The binder covers a largely helical surface of a glycerol dehydrogenase-related enzyme from Rubellimicrobium thermophilum, where arginines lie among hydrophobic side chains and an adjoining loop. It is a nanobody, numbered sequentially rather than by an antibody scheme. All structures and binding effects here are computed, not measured.

Target sequence: MEAHRSSRPASGADHQIAHLWEMDDLHHNGERVSHGACVAVGAMAALRMFDWLLARDLTALDPARRAAEAPTLAAKEAEIRARFGPGEIAERAIEETRAKHVEGAALQARLTRLRDIWPDLSARLRARLWPAERMANHLARAGAPVEAADIGVDPAYLHRTILKARFLRSRYTVLDLLDEVGLLDHAALAALPQTLQSKVGT

Starting nanobody: QVQLQESGGGLVQAGGSLRLSCAASGSTKYGVLLTWYRQAPGKQREWVATMADTGATNYASSVEGRFTLSRDNAKNTVYLQMNSLKPEDTAVYYCNLQGIIEEYWGQGTQVTVSS

Backbone model:
Amino acid sequence: MEAHRSSRPASGADHQIAHLWEMDDLHHNGERVSHGACVAVGAMAALRMFDWLLARDLTALDPARRAAEAPTLAAKEAEIRARFGPGEIAERAIEETRAKHVEGAALQARLTRLRDIWPDLSARLRARLWPAERMANHLARAGAPVEAADIGVDPAYLHRTILKARFLRSRYTVLDLLDEVGLLDHAALAALPQTLQSKVGT
Amino acid sequence: QVQLQESGGGLVQAGGSLRLSCAASGSTKYGVLLTWYRQAPGKQREWVATMADTGATNYASSVEGRFTLSRDNAKNTVYLQMNSLKPEDTAVYYCNLQGIIEEYWGQGTQVTVSS
């Protein structure tokens, strides 16, 4: 049996996203947004990215080309410092990111395996995860926030938050998979309001 | 679905060595990272070392050069060889296995390094 149940609806990405809003001391209508509200909206963003990912055909990946183009650890460290600013938070995020970073031949090997197992993996994800629409209905019935705007997070802020979130913890999430396959920028757009999503395509 | 069992902890004098084991039972087909964390009393849990599913390894700067990961795929086990141990390495060491949607933790094993 498992030591702890780890079948969270959004696989930890929700908490990474929520944590950034909590670090920013997010307020809406004059009140600090609660942990639960941040996590609910984070879960919606993560599940929309999963819905988008599951519509992709990752058996079409070119692992060698992606591994050649993917950022090195040094490039990720520079991105972290740019997004978080210099200081202790950035250096901690760098160490967390080093824990899970792969590049070069190791990344190529991982992407080759991902390509090979994608039919089985995607079926597993569909069986374990709620579609985003189901979670939205659940949250709405519970009176919880559903959309980023419900907690005062505009689309640009949500997009920036998603891109930063993968650096916060060594926990591997869908954000890391999307980054490794080179699709994080596109998937992050899928978490935005529907009208913006339609302009991304595919 | 996956259970992780650590072993190999104990009491050792500074400068000594220990080898920790993390044995996984159940299917690890969808695992991506196997990670050792440690937590000293009153401190936050910190990353120690990670082995990716590809075999690639990464180490925290505080342990690099002293700690080494290896694995035995037949036993579904990852090892952490800890050499040149210091009192500051004293902690409970946790094994963690991560996939895209699941995360599993072991129960932890105590490592105590006396001066």

Initially, the binder's CDR1 loop lies against target Arg110, Arg113 and Tyr172, CDR2 against the stretch from Ala99 to Arg110, and CDR3 against Arg171, Tyr172 and the helix carrying Leu125. Each trial mutates the baseline, the best design so far, and is compared with it.

## Trial 1: K29H+Y104E

The K29H+Y104E variant is predicted to bind far better and becomes the baseline. In CDR1, His29 keeps the backbone hydrogen bond to target Arg113 but loses the lysine's salt bridge with Asp120, which now hydrogen-bonds to binder Tyr30. In CDR3, Tyr104 only grazed target Ser6, and Glu104 has no lasting contact. This trial cannot separate the two mutations' effects.

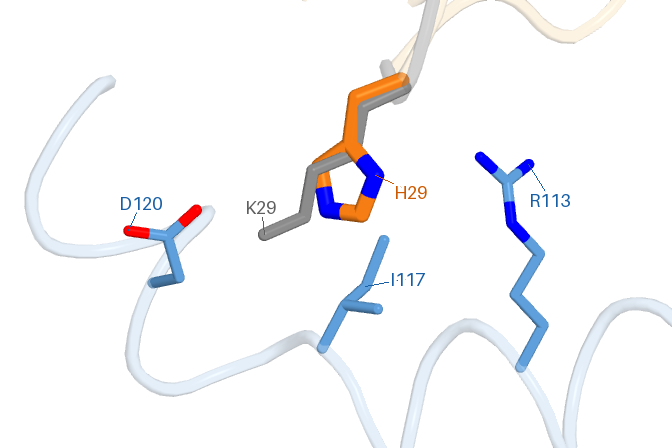
K29H beside target Arg113, Ile117 and Asp120, with the old side chain gray, the new one orange and target residues blue. Only one of the repeated predictions is pictured each time, with dashes for its possible hydrogen bonds; the discussion ignores those that don't recur across predictions.

## Trial 2: E102R

With E102R in place, modelled binding is about the same, and the baseline stands. The charge reversal in CDR3 removes a salt bridge with target Arg128, and the binder docks differently, with Arg102 brushing target Arg83. The tie therefore says little about that bridge's value.

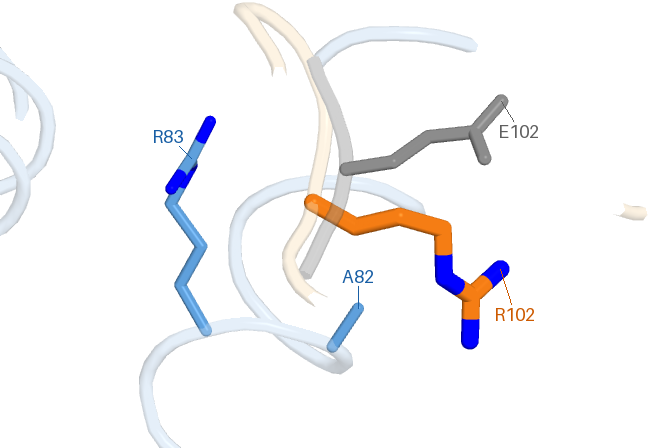
E102R near target Ala82 and Arg83, with the old binder overlaid on the new pose.

## Trial 3: T50S+Q98L

T50S+Q98L sharply reduces predicted affinity. Binder Thr50 rested on target Ala99 and hydrogen-bonded to its backbone, while Gln98 lay against Arg171 and Tyr172, bonding to the latter's backbone. The binder now sits elsewhere, with Ser50 skimming target Ala156 and Leu98 against His159, Arg160 and Leu163. Leucine cannot make the amide's hydrogen bond, but either mutation could be responsible.

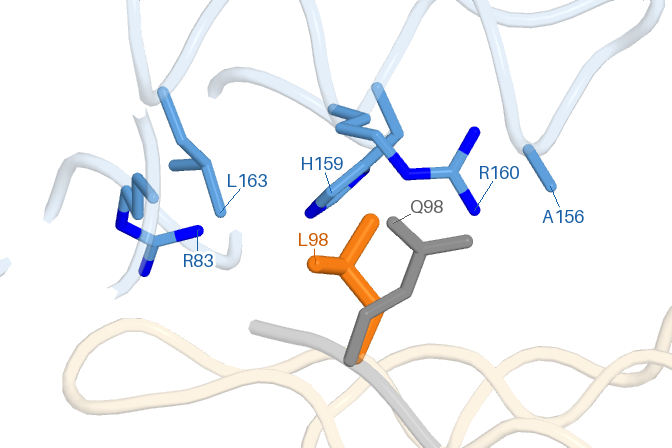
Q98L among target Arg83, Ala156, His159, Arg160 and Leu163, with the old binder overlaid on the new pose.

## Trial 4: G99R

The G99R variant is expected to bind far worse. Gly99 in CDR3 lightly touches target Tyr172; with arginine there, no reliable pose emerges. A long cationic side chain may crowd this arginine-rich site, or the loop may need glycine's flexibility.

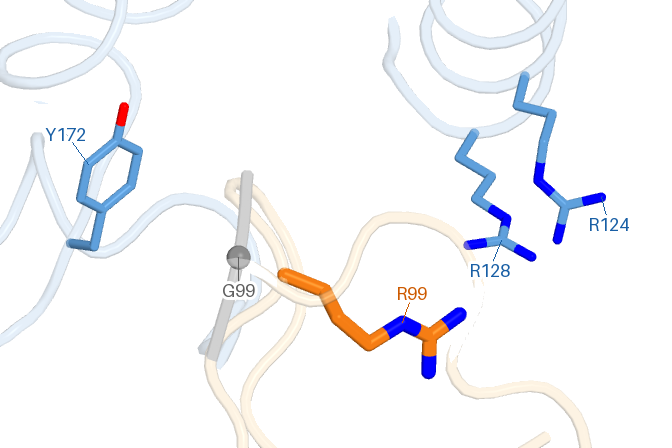
G99R with target Arg124, Arg128 and Tyr172.

## Trial 5: H29S

With H29S, predicted binding is essentially unchanged, so His29 stays. Serine keeps the hydrogen bond to target Arg113, although a few contacts elsewhere lapse. Because the bond comes from the binder's backbone, the side chain plausibly matters little.

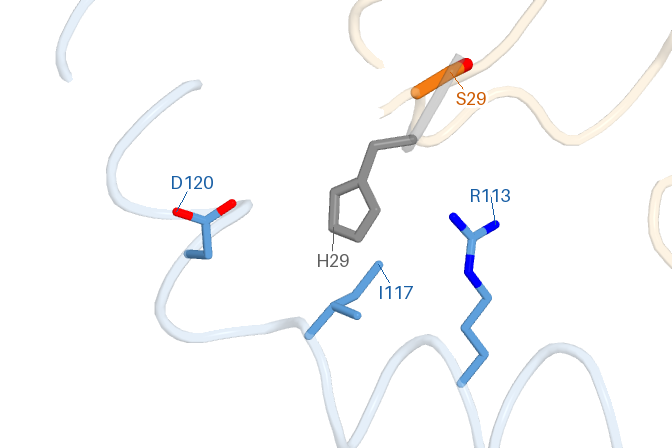
H29S with target Arg113, Ile117 and Asp120.

## Trial 6: N58V

N58V lowers computed affinity greatly. Asn58 in CDR2 hydrogen-bonds to the backbone of target Arg98 and His101, which valine's nonpolar side chain cannot do. Val58 finds no stable partner and the pose shifts, suggesting that the asparagine helps position the binder.

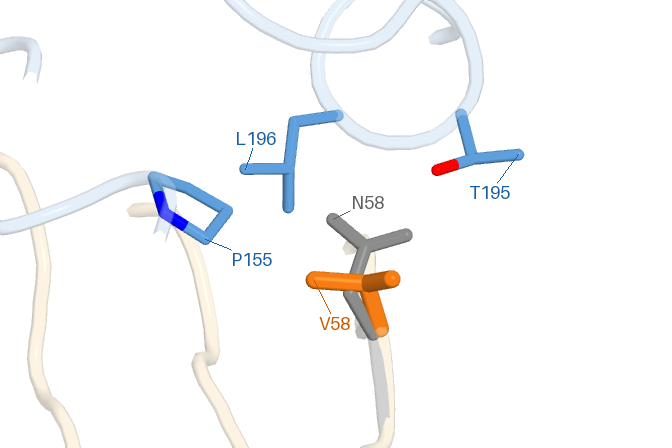
N58V with target Pro155, Thr195 and Leu196, the old binder overlaid on the new pose.

## Trial 7: N58Q

The N58Q variant is predicted to bind far worse. Glutamine retains the amide that binder Asn58 offers the target backbone, yet the complex cannot be modelled with confidence. Taken with valine, this suggests that the position needs both hydrogen-bonding ability and the right reach.

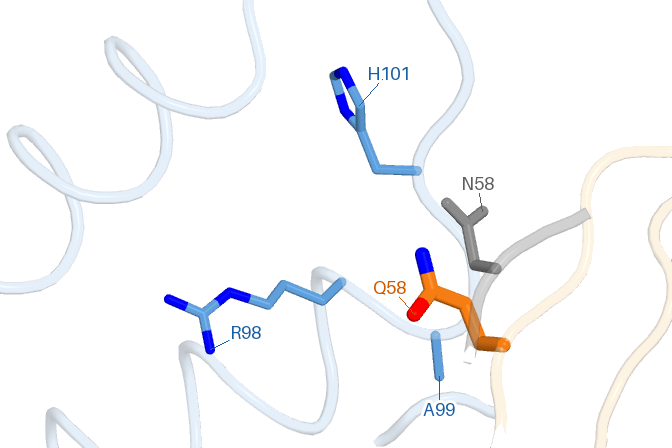
N58Q with target Arg98, Ala99 and His101.

## Trial 8: V32I

With V32I in CDR1, expected binding is much weaker. Isoleucine leans on target Tyr172 as valine did, but binder Gln98 stops packing against that ring, and Thr50 loses its hydrogen bond to target Ala99. The extra carbon may be enough to disturb a snug fit.

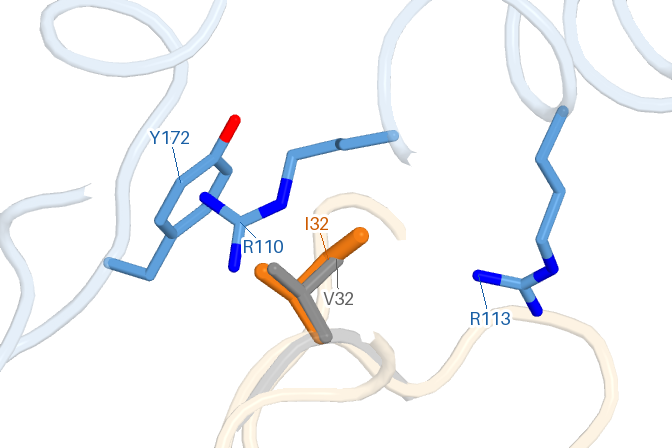
V32I with target Arg110, Arg113 and Tyr172.

## Trial 9: V32E

V32E reduces predicted affinity. Glu32 gives up valine's packing on target Tyr172 and only grazes Arg110, forming no salt bridge. Binder Tyr30 also trades target Asp120 and Arg124 for Arg110 and Leu114. Both substitutions at position 32 fit a preference for a compact, nonpolar side chain.

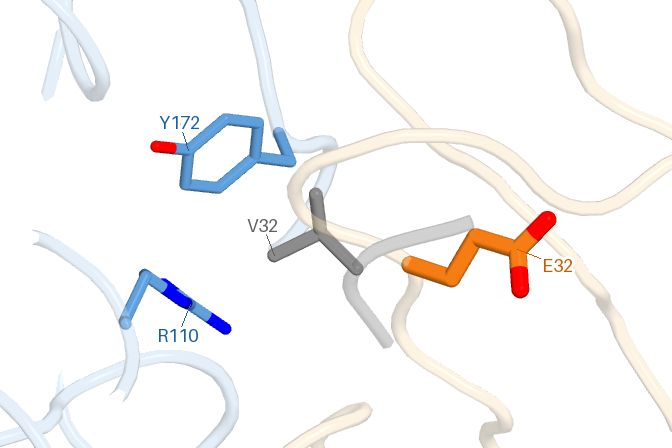
V32E with target Arg110 and Tyr172.

## Trial 10: I100G

The I100G variant binds far worse in the model. Ile100 in CDR3 nestles among target Phe50, Leu121, Leu125, Thr173, Val174 and Leu177. Glycine has no side chain to fill this mostly hydrophobic pocket, and the binder relocates, with Gly100's backbone bonding to target Arg83. The isoleucine probably serves as an anchor.

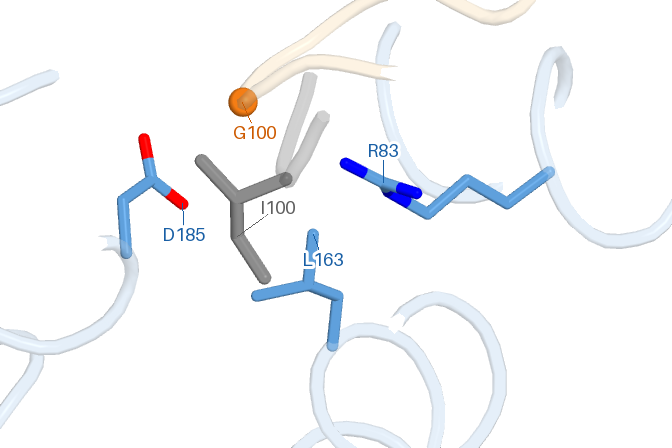
I100G with target Arg83, Leu163 and Asp185, the old binder overlaid on the new pose.

## Trial 11: T50L+E104D

With T50L+E104D, predicted binding is far weaker, and no dependable pose is found. Leucine adds bulk and removes the hydroxyl of binder Thr50, which bonded to target Ala99's backbone, while Glu104 had no steady contact to lose. That makes position 50 the likelier cause, though neither mutation is tested alone.

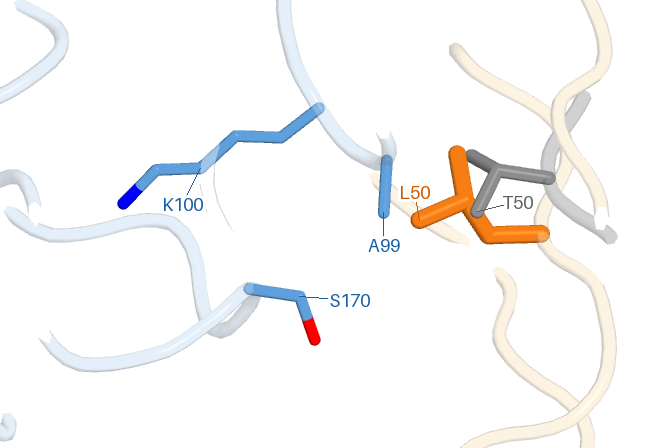
T50L with target Ala99, Lys100 and Ser170.

## Trial 12: T54V

T54V raises predicted affinity and joins the baseline. Thr54 in CDR2 lies against target Ala106 and Arg110; valine, with a methyl in place of the hydroxyl, also reaches Ala109. Added nonpolar contact is one possible explanation, although binder Gln98 loses its packing on target Tyr172.

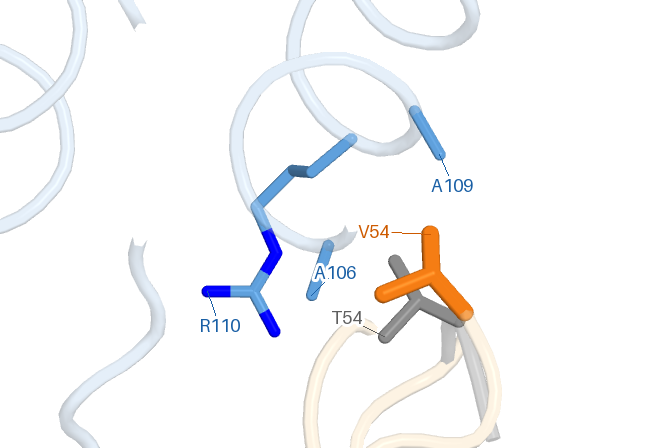
T54V with target Ala106, Ala109 and Arg110.

## Trial 13: H29K

The H29K variant is expected to bind about equally, so histidine remains. Lysine keeps the backbone bond to target Arg113 and restores the salt bridge with Asp120, without evident benefit. This hints that the first trial's gain owes more to Y104E, for reasons the contacts do not reveal.

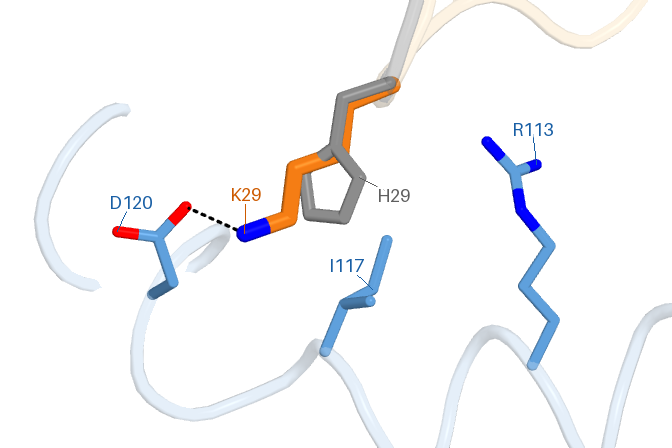
H29K with target Arg113, Ile117 and Asp120.

## Trial 14: V54S

With V54S, modelled binding improves, and Ser54 enters the baseline. Serine touches only target Ala106, releasing Ala109 and Arg110, while binder Asp53 gains packing against Arg110. Binder Asn58 loses its bond to target His101, and Glu103 its salt bridge with Arg171. Since serine outdoes valine, which outdid threonine, neither hydrophobicity nor size alone explains this position.

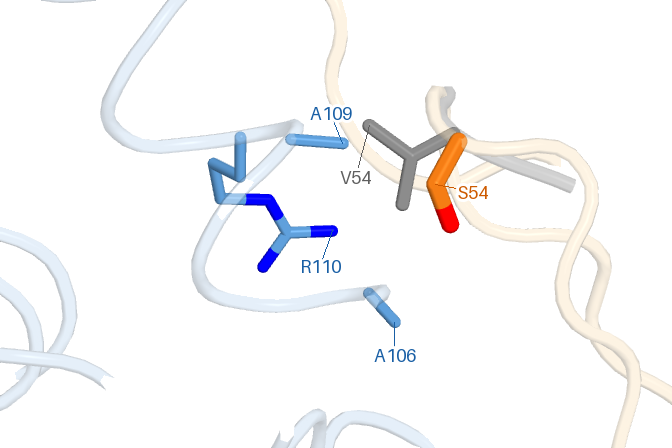
V54S with target Ala106, Ala109 and Arg110.

## Trial 15: D53E+I100P

D53E+I100P cuts predicted affinity steeply. Binder Asp53 formed salt bridges with target Arg110 and Arg113; the longer glutamate touches both but bridges only Arg110. Pro100 keeps target Leu177, meets Tyr172 and bonds through its backbone to Ser11, but loses Phe50, Leu121, Leu125 and Val174. Poorer pocket filling would echo I100G, though D53E may contribute.

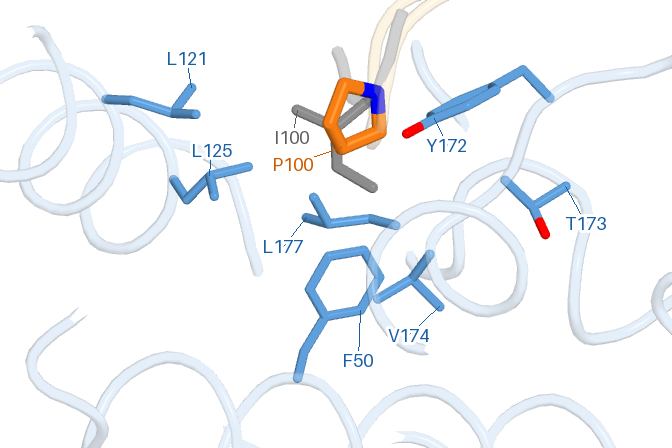
I100P with target Phe50, Leu121, Leu125, Tyr172, Thr173, Val174 and Leu177.

## What the target wants

The best design comes from trial 14 and carries K29H+T54S+Y104E relative to the start. It is predicted to bind far better than the starting nanobody, with a confidently modelled interface.

Final nanobody: QVQLQESGGGLVQAGGSLRLSCAASGSTHYGVLLTWYRQAPGKQREWVATMADSGATNYASSVEGRFTLSRDNAKNTVYLQMNSLKPEDTAVYYCNLQGIIEEEWGQGTQVTVSS

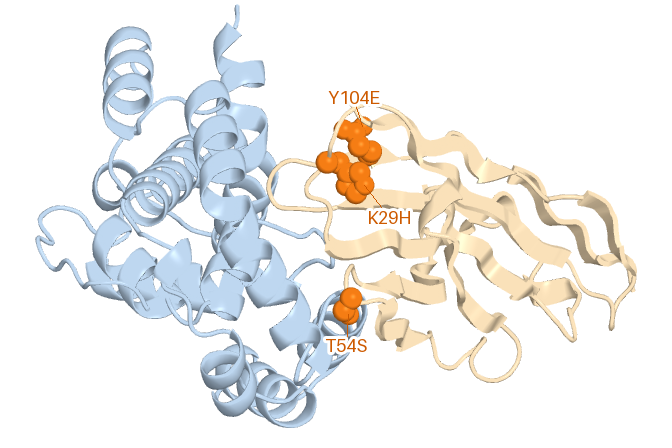
The final complex, with the target pale blue, the binder pale orange and side chains that differ from the start as orange spheres.

The predictions favor a branched hydrophobic side chain, isoleucine, at binder position 100, filling the pocket around target Leu121, Leu125 and Val174. They also favor compact Val32 against target Tyr172, glycine at binder position 99, and Asn58's short amide against the target backbone at Arg98.

Binder Thr50 and Gln98 bond to the target backbone, and Asp53 pairs with target Arg110 and Arg113. All seem worth keeping, though they are changed only in paired mutations. Binder Tyr30, Leu33, Trp47 and Ile101 supply further packing but are untested.

Serine does best of the residues tried at binder position 54, Glu104 is tentatively preferred, and position 29 accepts histidine, lysine or serine. The predictions argue against emptying the hydrophobic pocket, lengthening the side chains at binder positions 32, 58 or 99, or removing Asn58's hydrogen-bonding group.